Designing a minibinder for a Selenomonadaceae alkylhydroperoxidase family enzyme

The target is an alkylhydroperoxidase family enzyme from Selenomonadaceae that contains a CxxC motif.

Target sequence, possibly one domain of the protein: MFDQNLKTKFYINHVEREDATGELKELYSHFPAEVMLPGMILIKSAVPELVRLNAEELAYFTKLPTISGKLITAIRYILAVRVHSAHCTNVNGGLLITMGMTEDMIAALLENEACDCFTDKENALIPFAVKATLSPDSVNREDMDKVRAVGWTDEELLQIVVAAINSLAGVNVFKVFQVKEK

The starting design is a helical minibinder of 70 residues: MSIKERLVQALKEILKKQGADDETIEKVDELAEEVDGDVIELLKKVVKENEDNEYDLAFYGYFIIKEEEQ

Computed backbone of the complex, before any changes:
Amino acid sequence: MFDQNLKTKFYINHVEREDATGELKELYSHFPAEVMLPGMILIKSAVPELVRLNAEELAYFTKLPTISGKLITAIRYILAVRVHSAHCTNVNGGLLITMGMTEDMIAALLENEACDCFTDKENALIPFAVKATLSPDSVNREDMDKVRAVGWTDEELLQIVVAAINSLAGVNVFKVFQVKEK
Amino acid sequence: MSIKERLVQALKEILKKQGADDETIEKVDELAEEVDGDVIELLKKVVKENEDNEYDLAFYGYFIIKEEEQ
């Protein structure tokens, strides 16, 4: 869901599901027939290879063995709020509700970068991922020591940092091409 | 087709594509009978029962529900 006034208008051409042919039609078939295609997918549709790469990345991060979809979504929600993406704030907030968080829990998550619904280990990861994404030059040994002390491995830290930073890249692509005129 | 029926069909399609067995897919129908038209509650129940697929189920189910609200 986007801002209702301009949610589907982009400065560049895109291909609606009903107009898709060839590779793009096959890529769109991975989304259930009844689902409106996300704006982030539609915006990449002028270059079907970018849709494919996005789908492969999404598939990878939704199946991580030790970092849950709820945890990733919580981090993406905080980031979306901090970078003023109404689209991504609404999407990730709705996902958190669907995954069982209440509105009060989501408000607490935003305020504290932590939530009682997560373990101590998970709650240590949230502020690390937010800081790493918004202030990468500020990440220091103390930051690394804190997350390692609760058991996060280098591989897991790399996974969450890449997932978090890539979500902002998507936000920025959306902001570049979303029509801003009244 | 009602929003509940659309949601059930999409969730079963997602589970099928991810290799879920017939018992898991049929559970969606059972959960749908447990709710009285509250599609958010249905979606939450299906997500809770299928944590291995929670992101895809939550993501696509949420978009179906939000499309109806638009």

The site on the target includes a loop from F31 to P38, helical residues around L58 and T62, and a helical stretch from H87 to M99. The binder faces it with helices 1, 3 and 4. All structures and binding effects here are model predictions, and experiments could show something different.

Each round mutates the reference, which is the best design so far, and is judged against it. Residues belong to the binder unless marked as the target's.

Round 1. Is binding lower or higher after A58→M and F59→Y? Prediction: much lower, so the starting design stays the reference. In helix 4, A58 rests against target T98 and M99, and F59 against target P38 and L95. The variant cannot be placed on the target with confidence. Methionine may be too bulky, or tyrosine's hydroxyl may be unwelcome on this nonpolar surface.

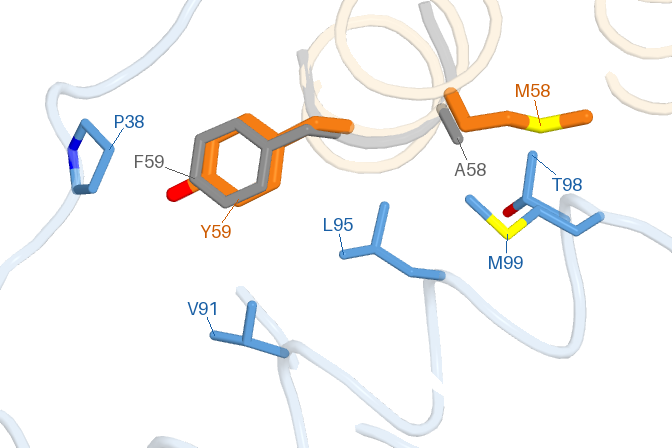
A58→M and F59→Y near target P38, L95, T98 and M99, with old side chains gray, new ones orange and target residues blue. The close-ups each come from a single predicted structure, whose polar contacts are dashed; only those that persist from model to model count as bonds in the text.

Round 2. Are F63→M and I65→L harmful or helpful to the complex? Prediction: helpful, and the variant becomes the reference. Both lie in helix 4. F63 lies against target P38 and V91, whereas M63 only grazes target V35, and neither residue at 65 holds a contact. Flexible methionine might let the helix settle more comfortably, but the contacts do not explain the gain.

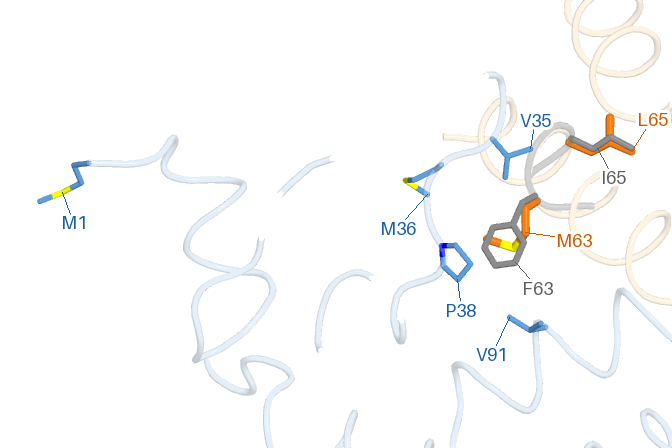
F63→M and I65→L with target V35, M36, P38 and V91.

Round 3. Is the variant with I40→L and E67→Q the better binder? Prediction: yes, better, and both mutations carry forward. L40 brings helix 3 into light contact with target T98. In helix 4, E67 hydrogen-bonds to the backbone of target M36; Q67 keeps that bond and adds one to the backbone of target E34. An amide can both donate and accept hydrogen bonds, and the lost negative charge may also suit this acidic neighbor.

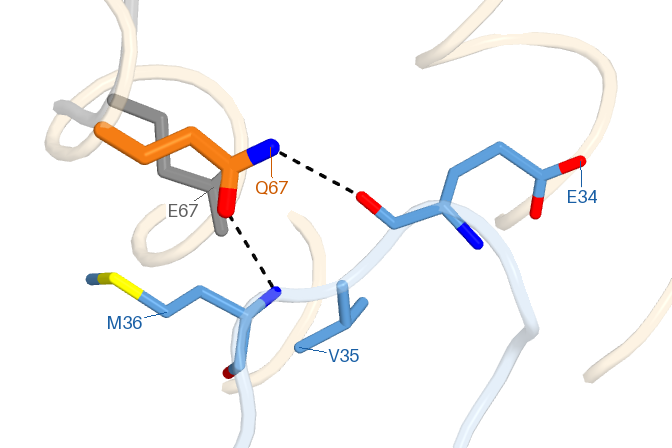
E67→Q beside target E34, V35 and M36.

Round 4. Will E54→R and M63→L let the binder engage the target more strongly? Prediction: no, far less strongly, so the reference stands. L63 gains packing against target F2 and V35, but at the start of helix 4, R54 loses the contact E54 has with target M99. A positive charge may be poorly placed with target K70 nearby, though branched leucine could share the blame.

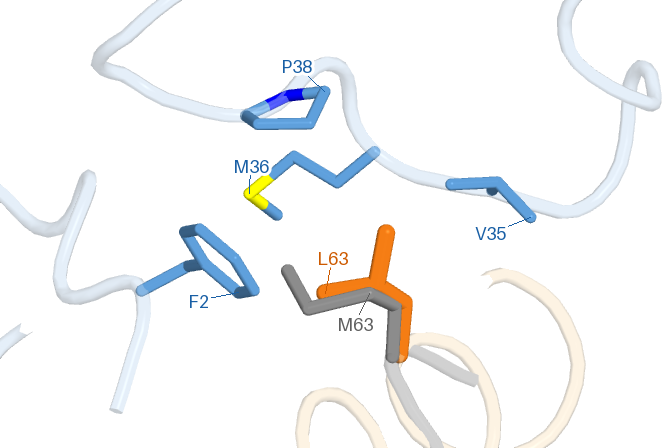
M63→L with target F2, V35, M36 and P38.

Round 5. Do R6→L, Q9→K, Y60→W and E69→Q improve binding? Prediction: yes, and this is the new reference. In helix 1, L6 touches target E34 more lightly than arginine does, while K9 turns a glancing contact with it into a salt bridge. W60 keeps tyrosine's contacts with target F31, P32 and V35 and extends to target P38. Position 69 makes no lasting contact either way. The charge pair and the broader ring are both plausible contributors.

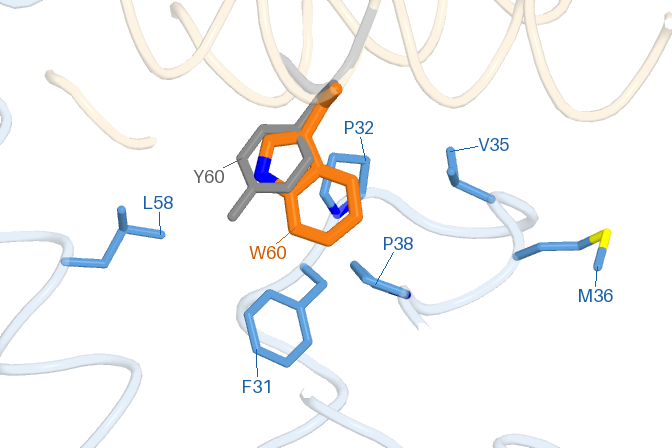
Y60→W among target F31, P32, V35 and P38.

Round 6. Is binding lower or higher after I14→W, L43→S and W60→F? Prediction: much lower, and none is kept. In the reference, I14 in helix 1 meets target P32, L43 in helix 3 meets target T98, and W60 covers the target loop. The variant has no reliable bound arrangement. Crowding at 14 or lost nonpolar surface at 43 and 60 could each be responsible.

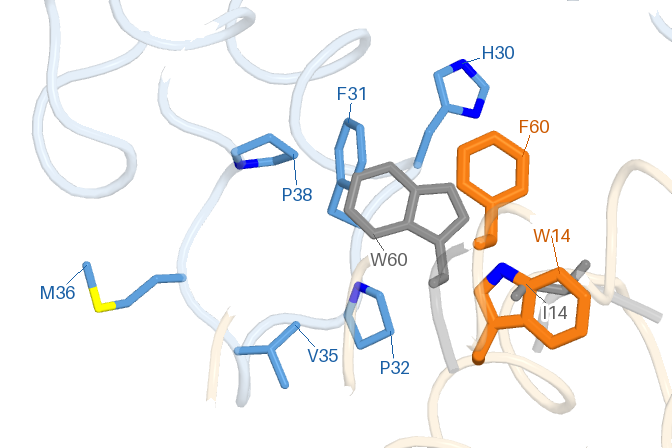
I14→W and W60→F near target F31, P32, V35 and P38.

Round 7. Are M1→K, L6→I, L43→M and D52→N harmful or helpful? Prediction: harmful, leaving the reference unchanged. K1 gives up a faint contact with target E34, while I6 sits more firmly against that residue. M43 still meets target T98, and the backbone of loop residue 52 still hydrogen-bonds to target K63. E13 now lies near target E34, so repulsion may contribute, but these small shifts offer no clear cause.

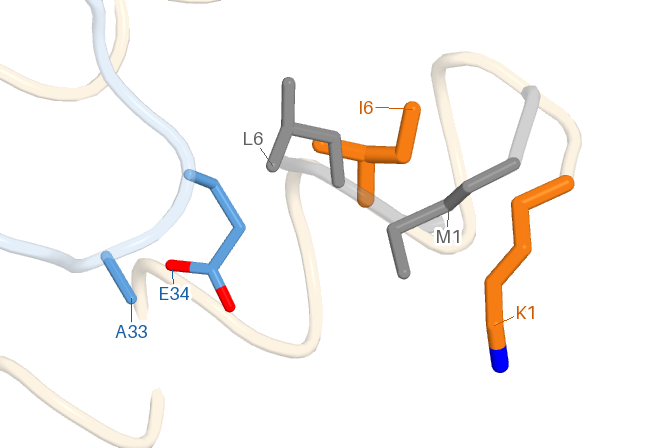
M1→K and L6→I beside target A33 and E34.

Round 8. Is the variant with A58→S and W60→F the better binder? Prediction: no, far worse, and it is set aside. No dependable complex emerges. Serine puts a hydroxyl where alanine fits against target T98 and M99, and phenylalanine offers the target's F31–P38 loop less surface than tryptophan. Two neighboring parts of the interface may be weakened together.

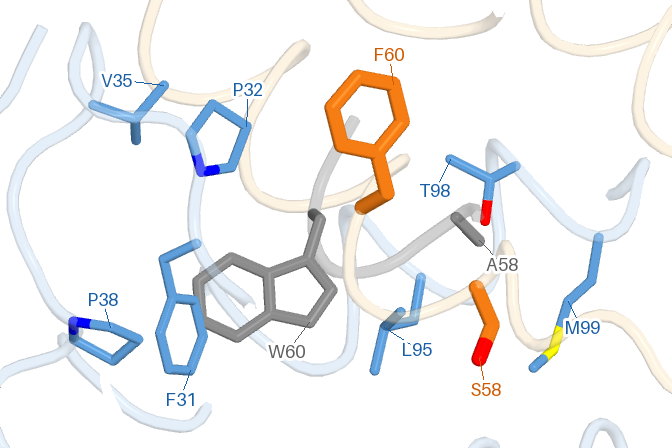
A58→S and W60→F with target F31, P32, V35, P38, T98 and M99.

Round 9. Will K17→I, V47→L, A58→L and W60→F let the binder engage more strongly? Prediction: no, far less strongly, and the reference holds. Again the binder's placement is uncertain. Isoleucine cannot make the side-chain hydrogen bonds that K17 offers the backbone of target S29 and H30, and the leucines add bulk beside target T98 and M99. W60→F recurs in these failures, which makes it a suspect, though it never appears alone.

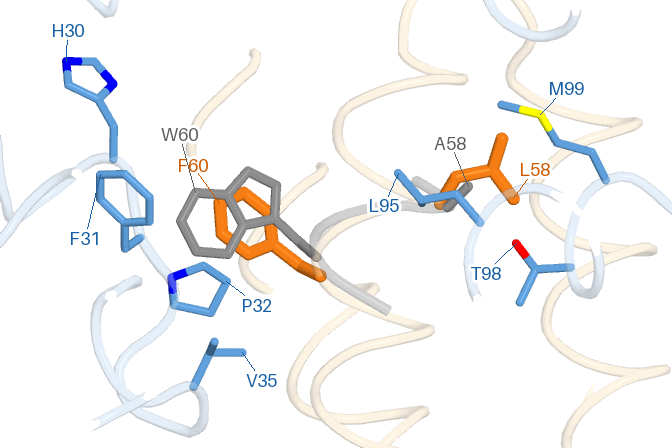
A58→L and W60→F near target F31, P32, V35, T98 and M99.

Round 10. Do I14→V, K44→Q and K66→R improve binding? Prediction: yes, and all three enter the reference. In helix 3, Q44 trades lysine's packing on target I97 for a hydrogen bond to its backbone. In helix 4, K66 merely brushes target H87 and V91, while R66 hydrogen-bonds to target N90. These bonds may outweigh V14's lighter contact with target P32 and the loss of K17's backbone bonds.

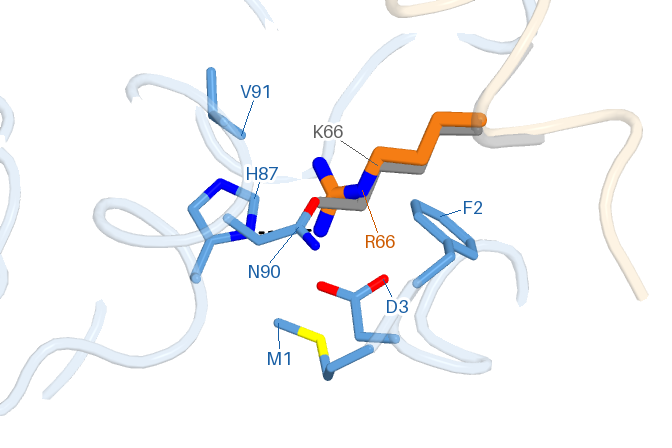
K66→R with target H87, N90 and V91.

Round 11. Is binding lower or higher after D21→S and A58→S? Prediction: lower, so neither is kept. Loop position 21 stays off the target. S58 hydrogen-bonds to target T98 and still meets target M99, but alanine's packing on target T98 disappears, as does R66's bond to target N90. A new hydrogen bond need not repay the cost of burying a polar group. The milder loss than in round 8 also suggests that W60→F hurts there.

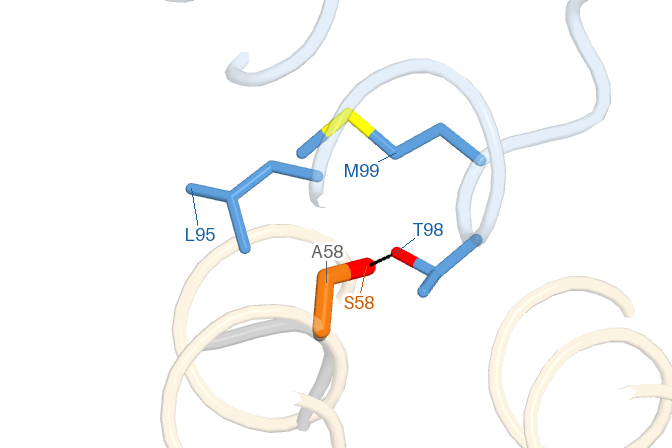
A58→S beside target L95, T98 and M99.

Round 12. Are A10→V, L43→V and N53→Y harmful or helpful? Prediction: helpful, and the variant becomes the reference. In helix 1, A10 scarcely reaches target P32 and E34; V10 packs against both and against target V35, probably filling spare room. V43 keeps its contact with target T98, and its shorter side chain may let neighbors approach: L40 and the A58 backbone both gain contacts there. Y53, in a loop, just reaches target K63.

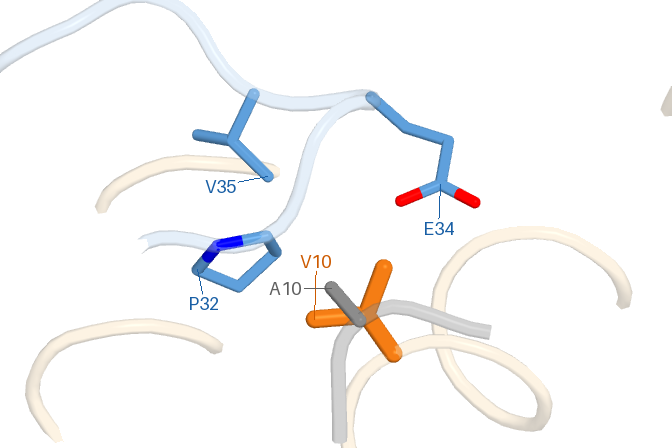
A10→V against target P32, E34 and V35.

Round 13. Is the variant with Q44→Y, E54→M, R66→Q and Q69→E the better binder? Prediction: no, worse, and the reference stays. Y44 and M54 both pack against the target, but lose the hydrogen bonds to the backbone of target I97 and K70, respectively. Q66 drops the contact R66 now has with target L6, and E69 loosens one with target F2. Nonpolar contact seems a poor substitute for those bonds.

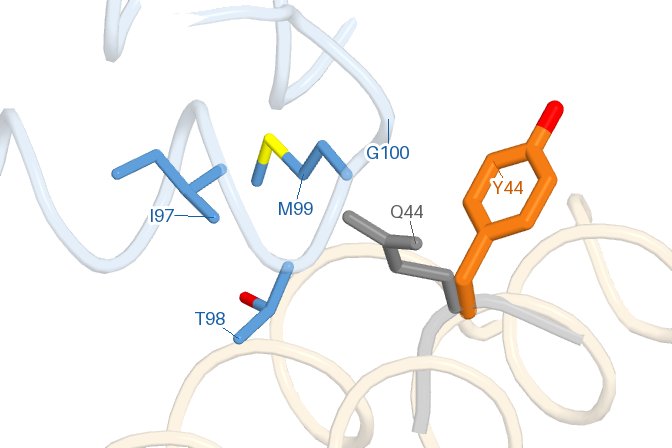
Q44→Y with target I97, T98, M99 and G100.

Round 14. Will K17→P, F59→S and M63→R let the binder engage more strongly? Prediction: no, far less strongly, and all are dropped. P17 loses the reference's hydrogen bond to the backbone of target S29 and may distort helix 1. S59 leaves target P38 and hardly reaches target L95. R63 contacts target V35 and P38, but brings a charge to a nonpolar patch. Any of these could be costly.

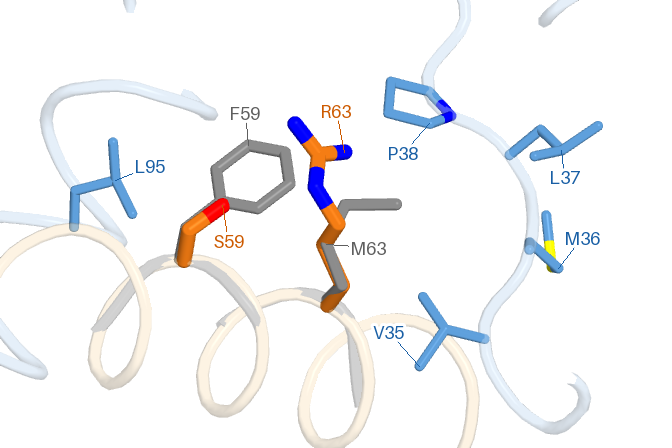
F59→S and M63→R near target V35, P38 and L95.

Round 15. Do L65→M, R66→L and Q69→V improve binding? Prediction: no, they are a regression, and the reference is retained. Near the end of helix 4, M65 preserves the contact L65 now has with target F2. L66 adds target F2 to its contact with target L6, while V69 loses touch with target F2. The contacts leave the decline largely unexplained, though valine is less favorable in helices than glutamine.

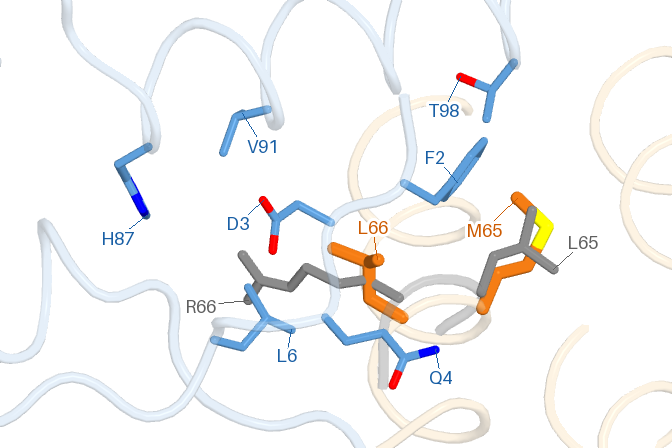
L65→M and R66→L with target F2, Q4 and L6.

Round 16. Is binding lower or higher after L6→R and Q44→E? Prediction: much lower, so the reference stands. R6 only skims target E34, where leucine packs. E44 still meets target T98 but loses target G100 and the bond to the backbone of target I97. Unlike an amide, a charged carboxylate cannot donate a hydrogen bond to a backbone carbonyl. Since earlier references tolerate R6, E44 is the likelier cause.

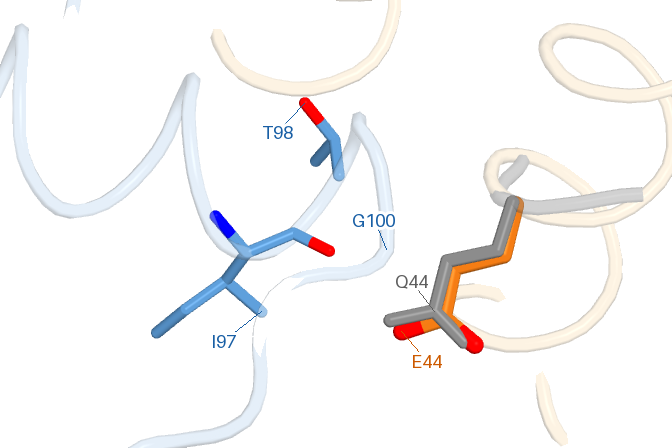
Q44→E beside target I97, T98 and G100.

Round 17. Are Q18→E, E54→M and Q67→A harmful or helpful? Prediction: harmful, and they are not adopted. In helix 1, E18 turns a hydrogen bond with target K63 into a salt bridge. However, M54 loses the bond to the backbone of target K70, and A67 meets target V35 but gives up the bonds to the backbone of target E34 and M36. K9's salt bridge also vanishes. These losses probably outweigh the new charge pair.

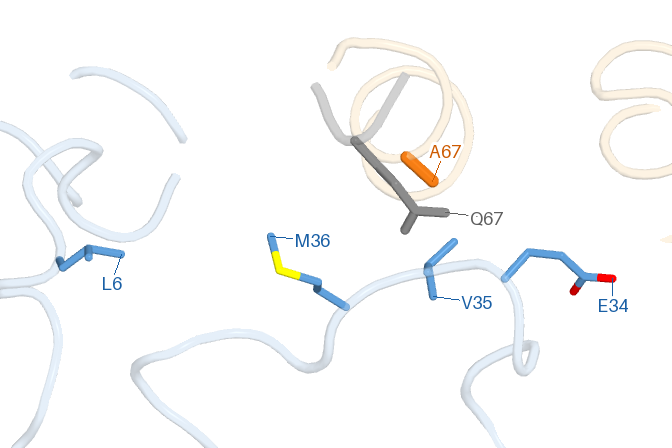
Q67→A with target E34, V35 and M36.

The best design overall comes from round 12 and carries the mutations of rounds 2, 3, 5, 10 and 12. It is predicted to bind far better than the starting design, with a confidently modelled interface.

Final sequence: MSIKELLVKVLKEVLKKQGADDETIEKVDELAEEVDGDVLELVQKVVKENEDYEYDLAFWGYMILRQEQQ

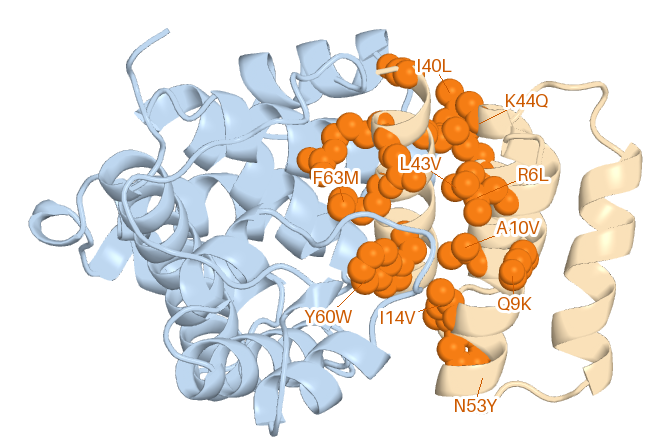
The whole final complex, with the target pale blue, the binder pale orange and side chains that differ from the start shown as orange spheres.

What does this target want from a binder? Mutations arrive in groups, so individual preferences are inferences, but the predictions favor a nonpolar center along helix 4. That means small alanine at 58 against target T98 and M99, phenylalanine at 59 between target P38 and L95, a broad tryptophan at 60 over the target loop, and flexible methionine at 63. Y55 and Y62 extend this surface, although neither is varied. Modest nonpolar side chains flank it: V10 at the target loop, and L40 and V43 at target T98.

Around the rim, the predictions favor polar side chains with specific partners. Q44, E54 and Q67 hydrogen-bond to the target backbone at I97, K70 and E34/M36, respectively, while K9 pairs with target E34. They disfavor variants that enlarge residue 58 or make it polar, add a hydroxyl at 59, put phenylalanine at 60, place arginine at 54 or 63, or give up the rim's backbone hydrogen bonds for extra packing or charge.